The target is a HicA family toxin from Gammaproteobacteria, part of a type II toxin-antitoxin system.

Target sequence: MFSGYRPLKCTDVEKILKKLGFKEVKKTGGSHRKFKKHHCGVLFKTTLACHKGEVQAKNIRSMISQMGVSKSVFYSAIK

The binder is a helical minibinder of 83 residues, starting as: VSEEERAYARFRLLMAKPRRNYMEEIEESGGKNRERAERILDELFRVAKLSYEATRRGDEKEADRLADLFKALDERFFEVLDQ

Structure prediction before any mutation:
């Protein structure tokens, strides 16, 4: 059960990642797009888990924790 | 207070909220597999500290490797919660 998480379009998640300061890492042949950010001495890494134009709620949950932010901060960045 | 001590204090303050967020996920799961999830959580934050230390000494390859490990442990944490 993924209470309080909802799927988002891949394009919206990409915008959120960039707004929160994540930068895409150059691909090395894989299909998954990787993002990272240094913040206060910690390197955060996550993967844009896009499937058929959407990121599923389960993957949004993992991305949020990997980004080191709260659910509230993540979803507020949509605007 | 040394610059090193101030940097570590900022790191500790930064990591307090993420740790609480993981604890909230455990509580929202109903506490199923709590002990296993908490063990992974301890490893997550041990790895985060090592990554911080690697960054402080300029070892960016090791910091990058540890960040990958952190991500893998995060995924394992949620696998355990979903069991």
């Amino acid at each position: 059960m993924f209470s309080g998480y909802r799927p988002l379009k891949c394009t919206d998640v990409e915008k959120i990642l960039k707004k929160l300061g994540f930068k895409e890492v150059k691909k090395t042949g894989g299909s998954h797009r990787k993002f990272k950010k240094h913040h206060c001495g910690v390197l955060f890494k996550t993967t844009l888990a896009c499937h058929k134009g959407e990121v599923q709620a389960k993957n949004i949950r993992s991305m949020i924790s990997q980004m080191g932010v709260s659910k509230s901060v993540f979803y507020s960045a949509i605007k | 207070v040394s610059e090193e001590e101030r940097a570590y204090a900022r790191f500790r303050l930064l990591m307090a909220k993420p740790r609480r967020n993981y604890m909230e996920e455990i509580e929202e799961s109903g506490g199923k597999n709590r002990e296993r999830a908490e063990r992974i959580l301890d490893e997550l934050f041990r790895v985060a500290k090592l990554s911080y230390e690697a960054t402080r000494r300029g070892d960016e390859k090791e910091a990058d490797r540890l960040a990958d490990l952190f991500k893998a442990l995060d995924e394992r944490f949620f696998e355990v919660l979903d069991q």

The site spans the target's strands around Lys36 and Val42 to Thr47, the loop at Cys40 and Gly41, and a helix bearing Arg61, Ser62, Ser65 and Gln66. The binder meets it mainly with helices 1 and 3. Every structure and binding outcome here comes from computation, with no experimental measurement behind it. Each mutant is built on, and compared with, the best design so far, and its mutations carry forward only if it does better.

What does Glu28→Asp + Phe78→Leu do to the starting design?

Result: Predicted affinity falls sharply. On binder helix 3, Phe78 lies against target Arg61, Ser62 and Ser65, and the smaller leucine no longer reaches Ser65. On helix 1, Asp28 gives up the glutamate's faint contacts. Shortening both side chains may leave the fit too loose.

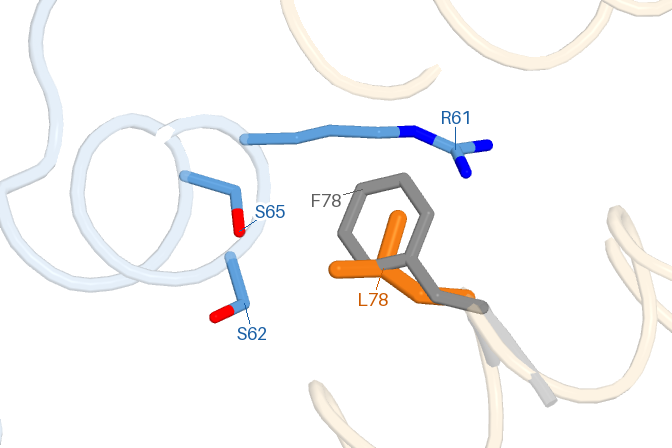
Phe78→Leu beside target Arg61, Ser62 and Ser65, with the old side chain gray, the new one orange and target residues blue. Each close-up shows one of several predicted models, with close polar atoms joined by dashes; the text counts only contacts that most of the models share.

How does Leu14→Phe + Glu60→Phe + Ala67→Arg fare?

Result: Computed binding goes far down, and the binder cannot be placed reliably. Leu14 had nestled against target His39, Cys40, Val42 and Phe44, while Glu60 hydrogen-bonded to target His38. Ala67 sat against target Leu43 and Lys45, where arginine could bring both crowding and charge repulsion.

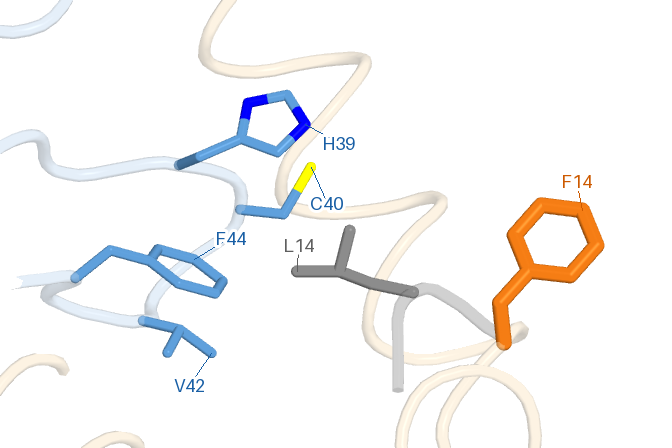
Leu14→Phe, overlaid on the earlier pose, with target His39, Cys40, Val42 and Phe44.

What about Glu28→Asp + Asp74→Ala + Phe78→Leu?

Result: Predicted affinity is higher, and all three mutations enter the best design so far. Only Asp74→Ala separates this from the first mutant, so it makes the difference in this background. On helix 3, Asp74 hydrogen-bonded to target Ser65 and Gln66; alanine rests against both and bonds to Ser65 through its backbone.

Removing a carboxylate, which is costly to bury, may let the helices settle closer. Consistent with that, binder Asp28 now forms a salt bridge with target Lys71, and binder Asn21 and Tyr22 bond to the target backbone at Gly68 and Ser65, respectively.

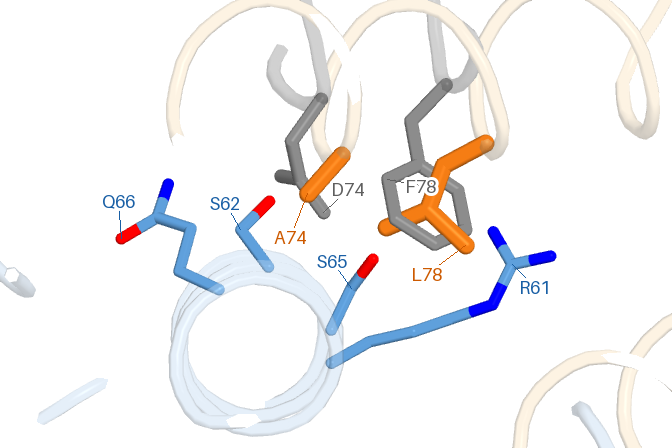
Asp74→Ala + Phe78→Leu with target Arg61, Ser62, Ser65 and Gln66.

Where does Tyr22→Lys + Asp28→Thr + Ser51→Trp lead?

Result: Predicted affinity is much lower, with no dependable model of the complex. Helix 1 loses the ring that covered target Ser65 and Gly68, and the acid that paired with target Lys71. On helix 2, Ser51 only grazed target Gly41 to Leu43, but tryptophan may be too large for that gap.

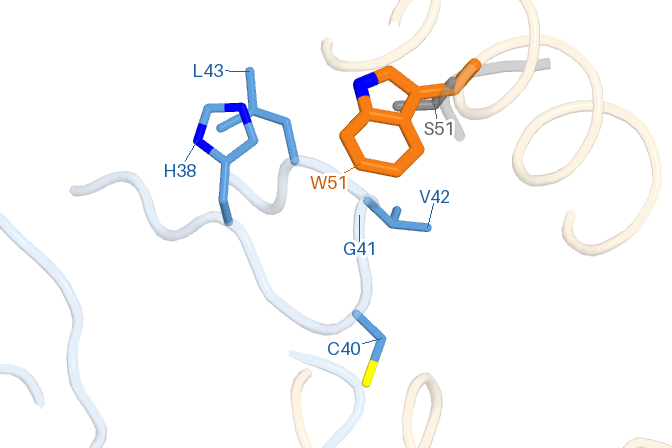
Ser51→Trp, overlaid on the earlier pose, with target His38, Cys40, Gly41, Val42 and Leu43.

What follows from Glu25→Leu + Phe70→Tyr + Leu78→Val?

Result: This set is predicted to diminish binding. On helix 1, Glu25 hydrogen-bonded to target Tyr5 and paired with target Arg61; leucine can do neither and leans on target Ser65 instead. Binder Val78 reaches only Arg61, while Tyr70 preserves the contact with target Phe44. Weaker engagement around Arg61 is a plausible cause.

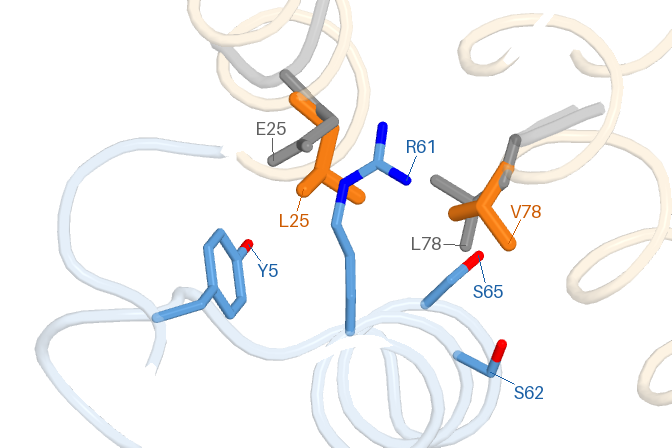
Glu25→Leu + Leu78→Val with target Tyr5, Arg61, Ser62 and Ser65.

How does the interface respond to Tyr52→Phe + Asp82→Gln?

Result: Computed binding goes down steeply. On helix 2, Phe52 stays against target Cys40 and Gly41 but loses Val42. At the end of helix 3, neutral Gln82 gives up the salt bridge to target Arg61. Either loss could matter, though the contacts hardly explain so large a drop.

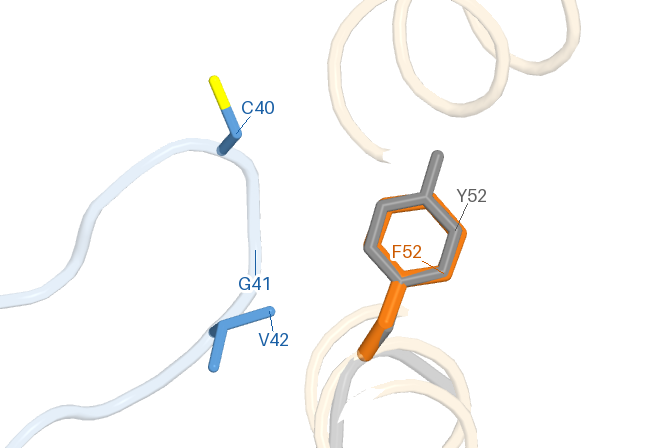
Tyr52→Phe with target Cys40, Gly41 and Val42.

And Tyr52→Lys + Glu75→Leu?

Result: Predicted affinity falls a long way, and the binder's position becomes uncertain. The ring against target Cys40 to Val42 becomes a flexible cation, and binder Leu75 cannot reproduce the glutamate's hydrogen bond to target Ser62. Both mutations make the binder more positive, which probably suits this basic target poorly.

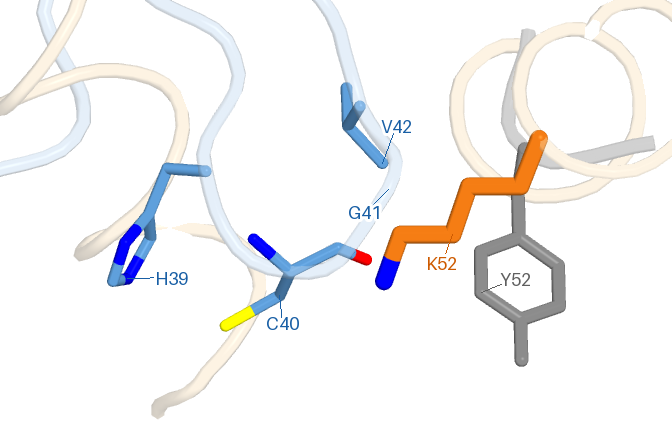
Tyr52→Lys, overlaid on the earlier pose, with target His39, Cys40, Gly41 and Val42.

What would you expect of Tyr22→Ala + Phe70→Val?

Result: The pair is predicted to diminish binding greatly. Tyr22 covered target Ser65 and Gly68, and Phe70 met target Phe44; neither replacement keeps a lasting contact. Binder Asp28 also parts from target Lys71. New contacts along helix 1 apparently cannot make up for the missing rings.

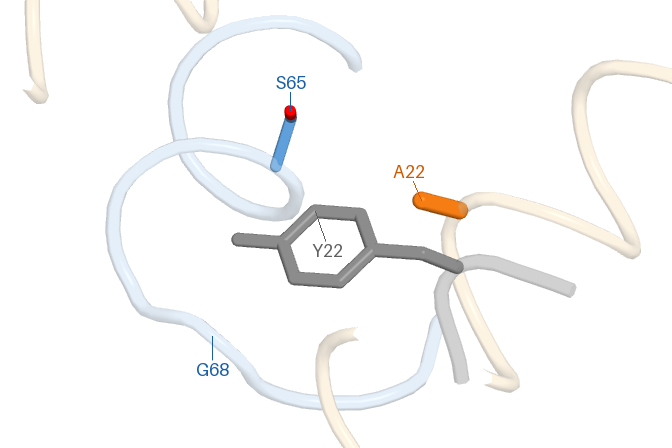
Tyr22→Ala with target Ser65 and Gly68.

What happens with Asp28→Leu + Asp68→Gln + Ala74→His?

Result: Predicted affinity is far lower, and no trustworthy bound arrangement emerges. The acids that paired with target Lys71 and Lys45 are gone. Histidine also puts a ring where alanine fitted against target Ser65 and Gln66, so crowding may compound the loss of charge.

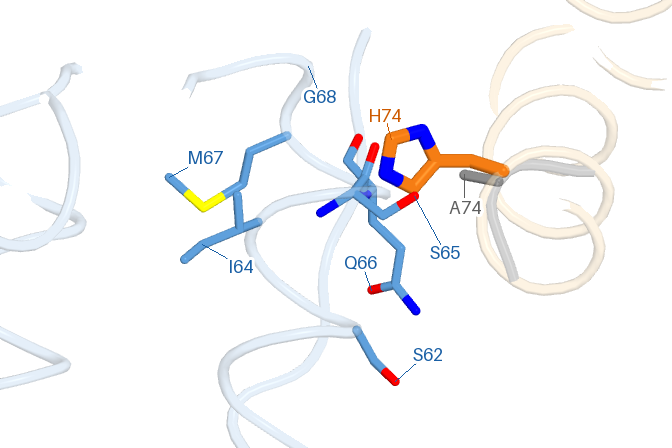
Ala74→His, overlaid on the earlier pose, with target Ser62 and Ile64 through Gly68.

Which way does Thr55→Gln + Asp64→Trp + Lys71→Ser move things?

Result: Computed binding goes down. On helix 3, Trp64 lies across target Lys36, Leu43 and Lys45, but sacrifices the aspartate's salt bridges to those lysines. Binder Ser71 bonds to the Lys45 backbone while losing target Thr46 and Thr47. These losses seem to outweigh a new hydrogen bond from Gln55 to target His38.

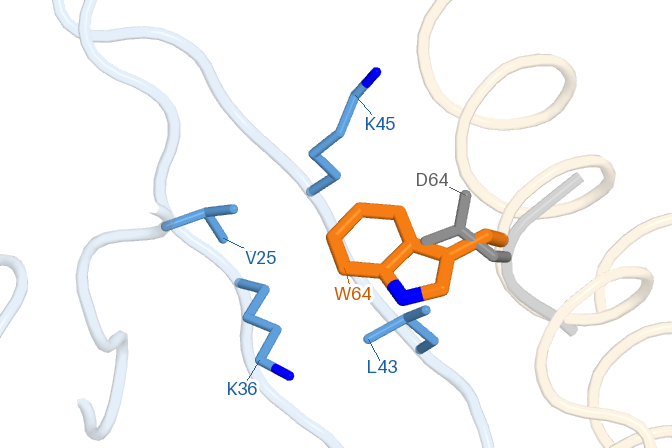
Asp64→Trp with target Val25, Lys36, Leu43 and Lys45.

How about Ala48→Ile + Ser51→Ala + Asp64→Lys?

Result: Predicted affinity falls heavily, leaving the complex poorly defined. Ala48 and Ser51 only brushed the target around Val42, whereas Asp64 paired with target Lys36 and Lys45. Repulsion from a lysine placed there is the likeliest explanation, although this mutant does not isolate it.

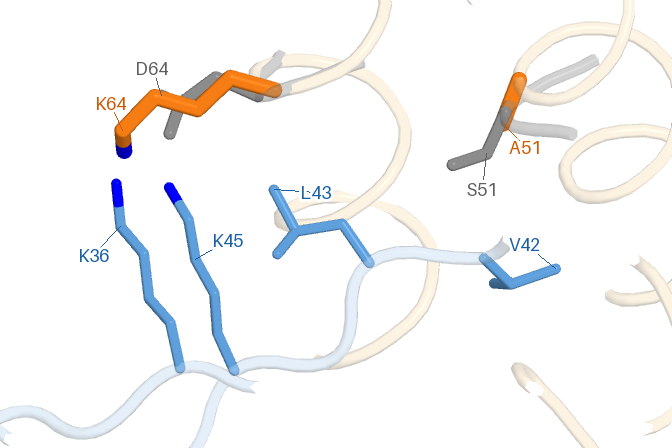
Ser51→Ala + Asp64→Lys, overlaid on the earlier pose, with target Lys36, Val42, Leu43 and Lys45.

What comes of Ala63→His + Leu78→Phe?

Result: Computed binding goes down markedly, without a convincing placement of the binder. Ala63 lay just within reach of target Leu43, where histidine may lack room. Phe78 fitted against the target helix in the starting design, but might fit less well alongside binder Ala74. The effects cannot be separated.

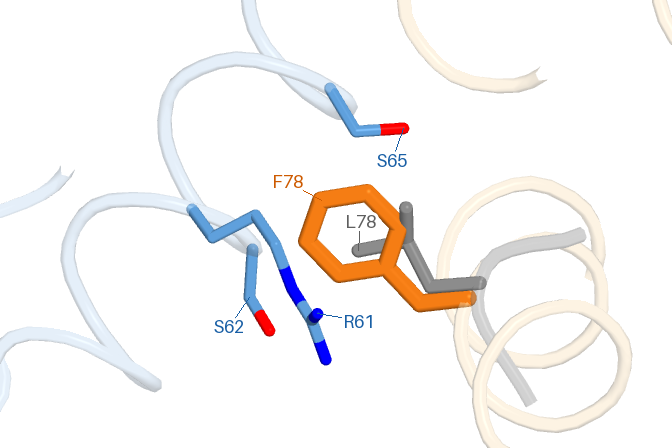
Leu78→Phe with target Arg61, Ser62 and Ser65.

How does Asp28→Gln + Glu75→Asn + Leu81→Arg compare?

Result: Predicted affinity is much lower. Gln28 loses the salt bridge to target Lys71, and Asn75 hydrogen-bonds to target Gln66 instead of Ser62. Arg81 brings positive charge near target Arg61. Binder Glu25 also leaves target Tyr5, suggesting that the shift in charge unsettles the wider interface.

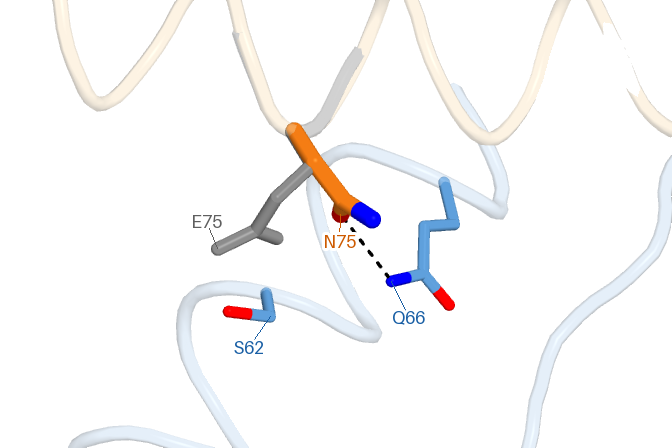
Glu75→Asn with target Ser62 and Gln66.

What is the effect of Lys71→Ser + Glu75→Phe?

Result: Predicted affinity is about the same, so neither is kept. Binder Ser71 trades contacts with target Thr46 and Thr47 for hydrogen bonds to Gln66 and the Lys45 backbone. Phe75 loses the bond to target Ser62 and merely skims the surface. Gains elsewhere, including binder Glu60 bonding to target His38, may compensate.

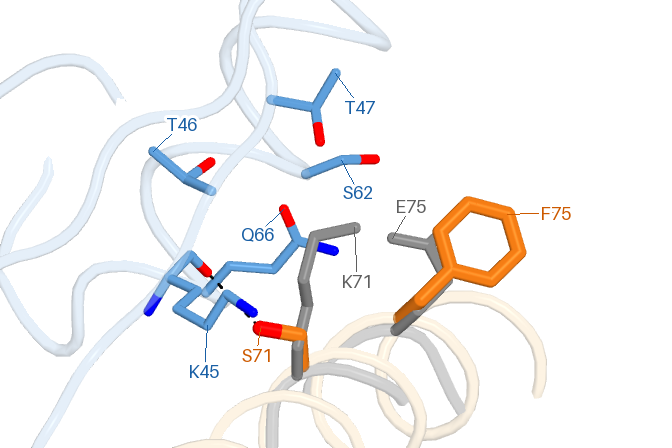
Lys71→Ser + Glu75→Phe with target Lys45, Thr46, Thr47, Ser62 and Gln66.

What do you make of Pro18→Val + Phe70→Tyr?

Result: The pair is predicted to boost binding, and this becomes the best design so far. Val18 settles against target Gly68, which proline only grazed, and Tyr70 stays on target Phe44. Binder Arg10 gains target Cys40, and binder Leu14 gains target His39 and Phe44, although binder Asn21 and Tyr22 let go of Gly68. Replacing proline may relax helix 1, but neither mutation is tested alone.

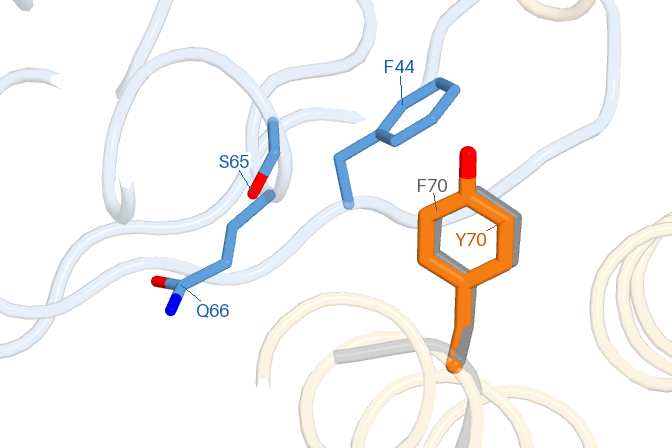
Phe70→Tyr with target Phe44, Ser65 and Gln66.

Where does Arg10→Glu + Asn21→His + Tyr52→Asp leave us?

Result: Computed binding holds roughly level, and the mutant is set aside. Glu10 largely withdraws from target Cys40, while His21 moves from target Ser70 to hydrogen-bond with Ser65. Asp52 stays on target Gly41 and adds a bond between backbones, suggesting that this loop does not require an aromatic partner.

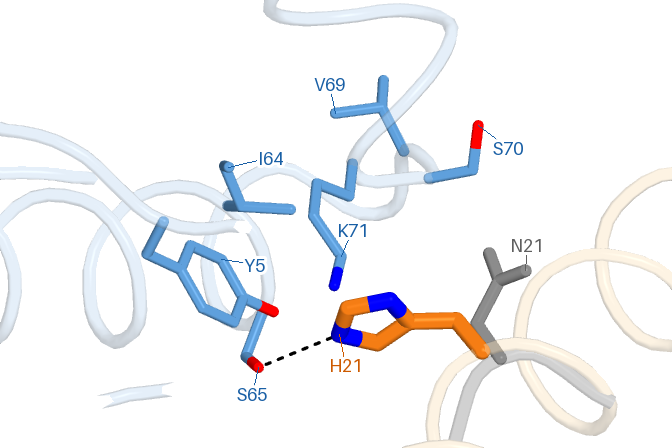
Asn21→His with target Tyr5, Ile64, Ser65, Val69, Ser70 and Lys71.

And what of Ala74→Ser + Asp82→Val?

Result: Predicted affinity hardly moves, and neither carries forward. Ser74 sits more loosely against target Ser65 and Gln66, and Val82 loses the salt bridge to target Arg61. That bridge appears dispensable here, which cautions against blaming it alone for the Tyr52→Phe + Asp82→Gln outcome.

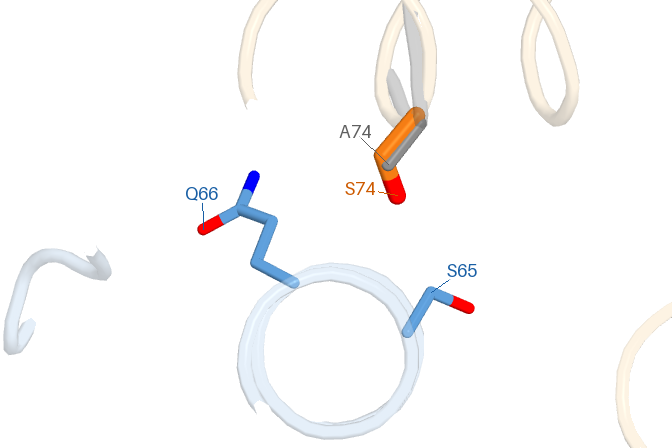
Ala74→Ser with target Ser65 and Gln66.

How does Val18→Phe + Asp82→Glu turn out?

Result: Computed binding is essentially unchanged, so the best design so far stands. Phe18 spreads over target Phe44, Met67 and Gly68, and Glu82 maintains the pairing with target Arg61. Losses elsewhere, including the bond from binder Glu75 to target Gln66, may cancel the extra packing.

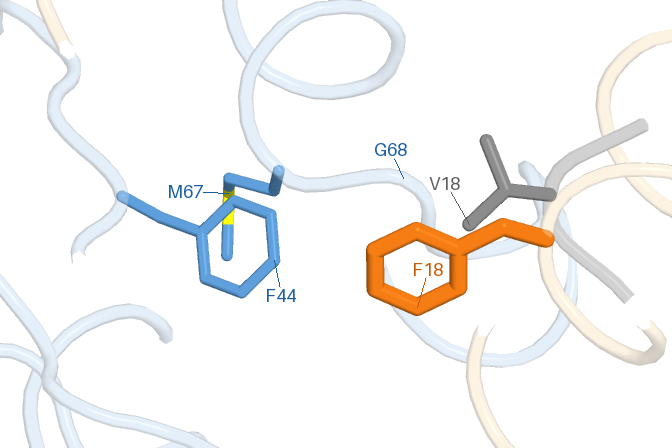
Val18→Phe with target Phe44, Met67 and Gly68.

What does Val18→Glu + Asn21→Thr + Leu78→Gln bring?

Result: Predicted affinity falls substantially. Glu18 and Thr21 still touch target Gly68 and Ser70, respectively. Gln78 hydrogen-bonds to target Arg61, while binder Glu25 loses its salt bridge to that arginine. Burying polar groups where valine and leucine sat probably costs more than the new bond returns.

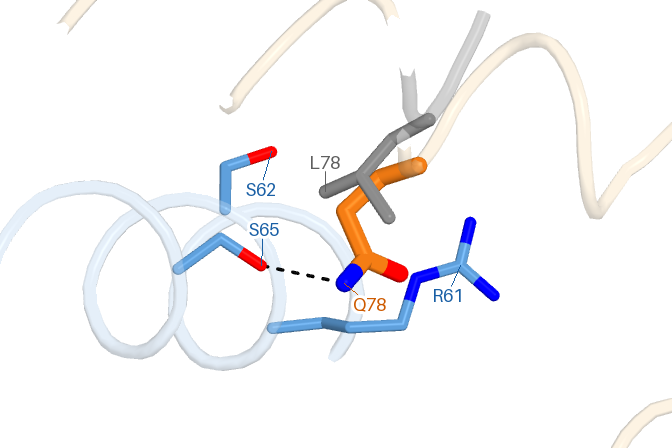
Leu78→Gln with target Arg61, Ser62 and Ser65.

The best design overall carries Pro18→Val + Glu28→Asp + Phe70→Tyr + Asp74→Ala + Phe78→Leu. Its predicted affinity is far higher than the starting design's, and its interface is modelled with confidence.

Final sequence: VSEEERAYARFRLLMAKVRRNYMEEIEDSGGKNRERAERILDELFRVAKLSYEATRRGDEKEADRLADLYKALAERFLEVLDQ

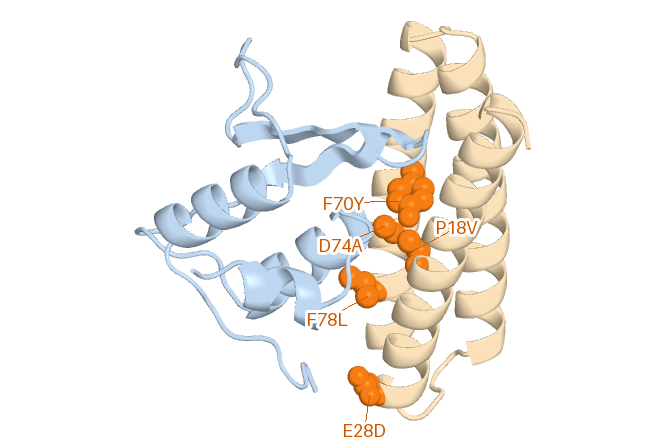
The final complex, with the target pale blue, the binder pale orange and side chains that differ from the start as orange spheres.

So what does this target want from a binder? The predictions favor acids facing its basic residues: binder Asp64 and Asp68 at target Lys45, and binder Glu25 at target Arg61 and Tyr5. The clearest single lesson is a small, uncharged side chain at binder position 74, against target Ser65 and Gln66.

They also favor nonpolar or aromatic packing: binder Leu14 and Tyr70 around target Phe44, valine or phenylalanine at binder position 18 over target Gly68, binder Tyr22 on target Ser65, and binder Leu78 along target Arg61. Binder positions 21, 52, 71, 75 and 82 accept substitutions in some combinations.

The predictions disfavor adding positive charge opposite the target's lysines and arginine, stripping the rings from binder positions 22 and 70, making 18 and 78 polar, and adding bulk at 51, 63, 67 or 74. Because those mutations come in groups, each warning is an inference from the combinations tried.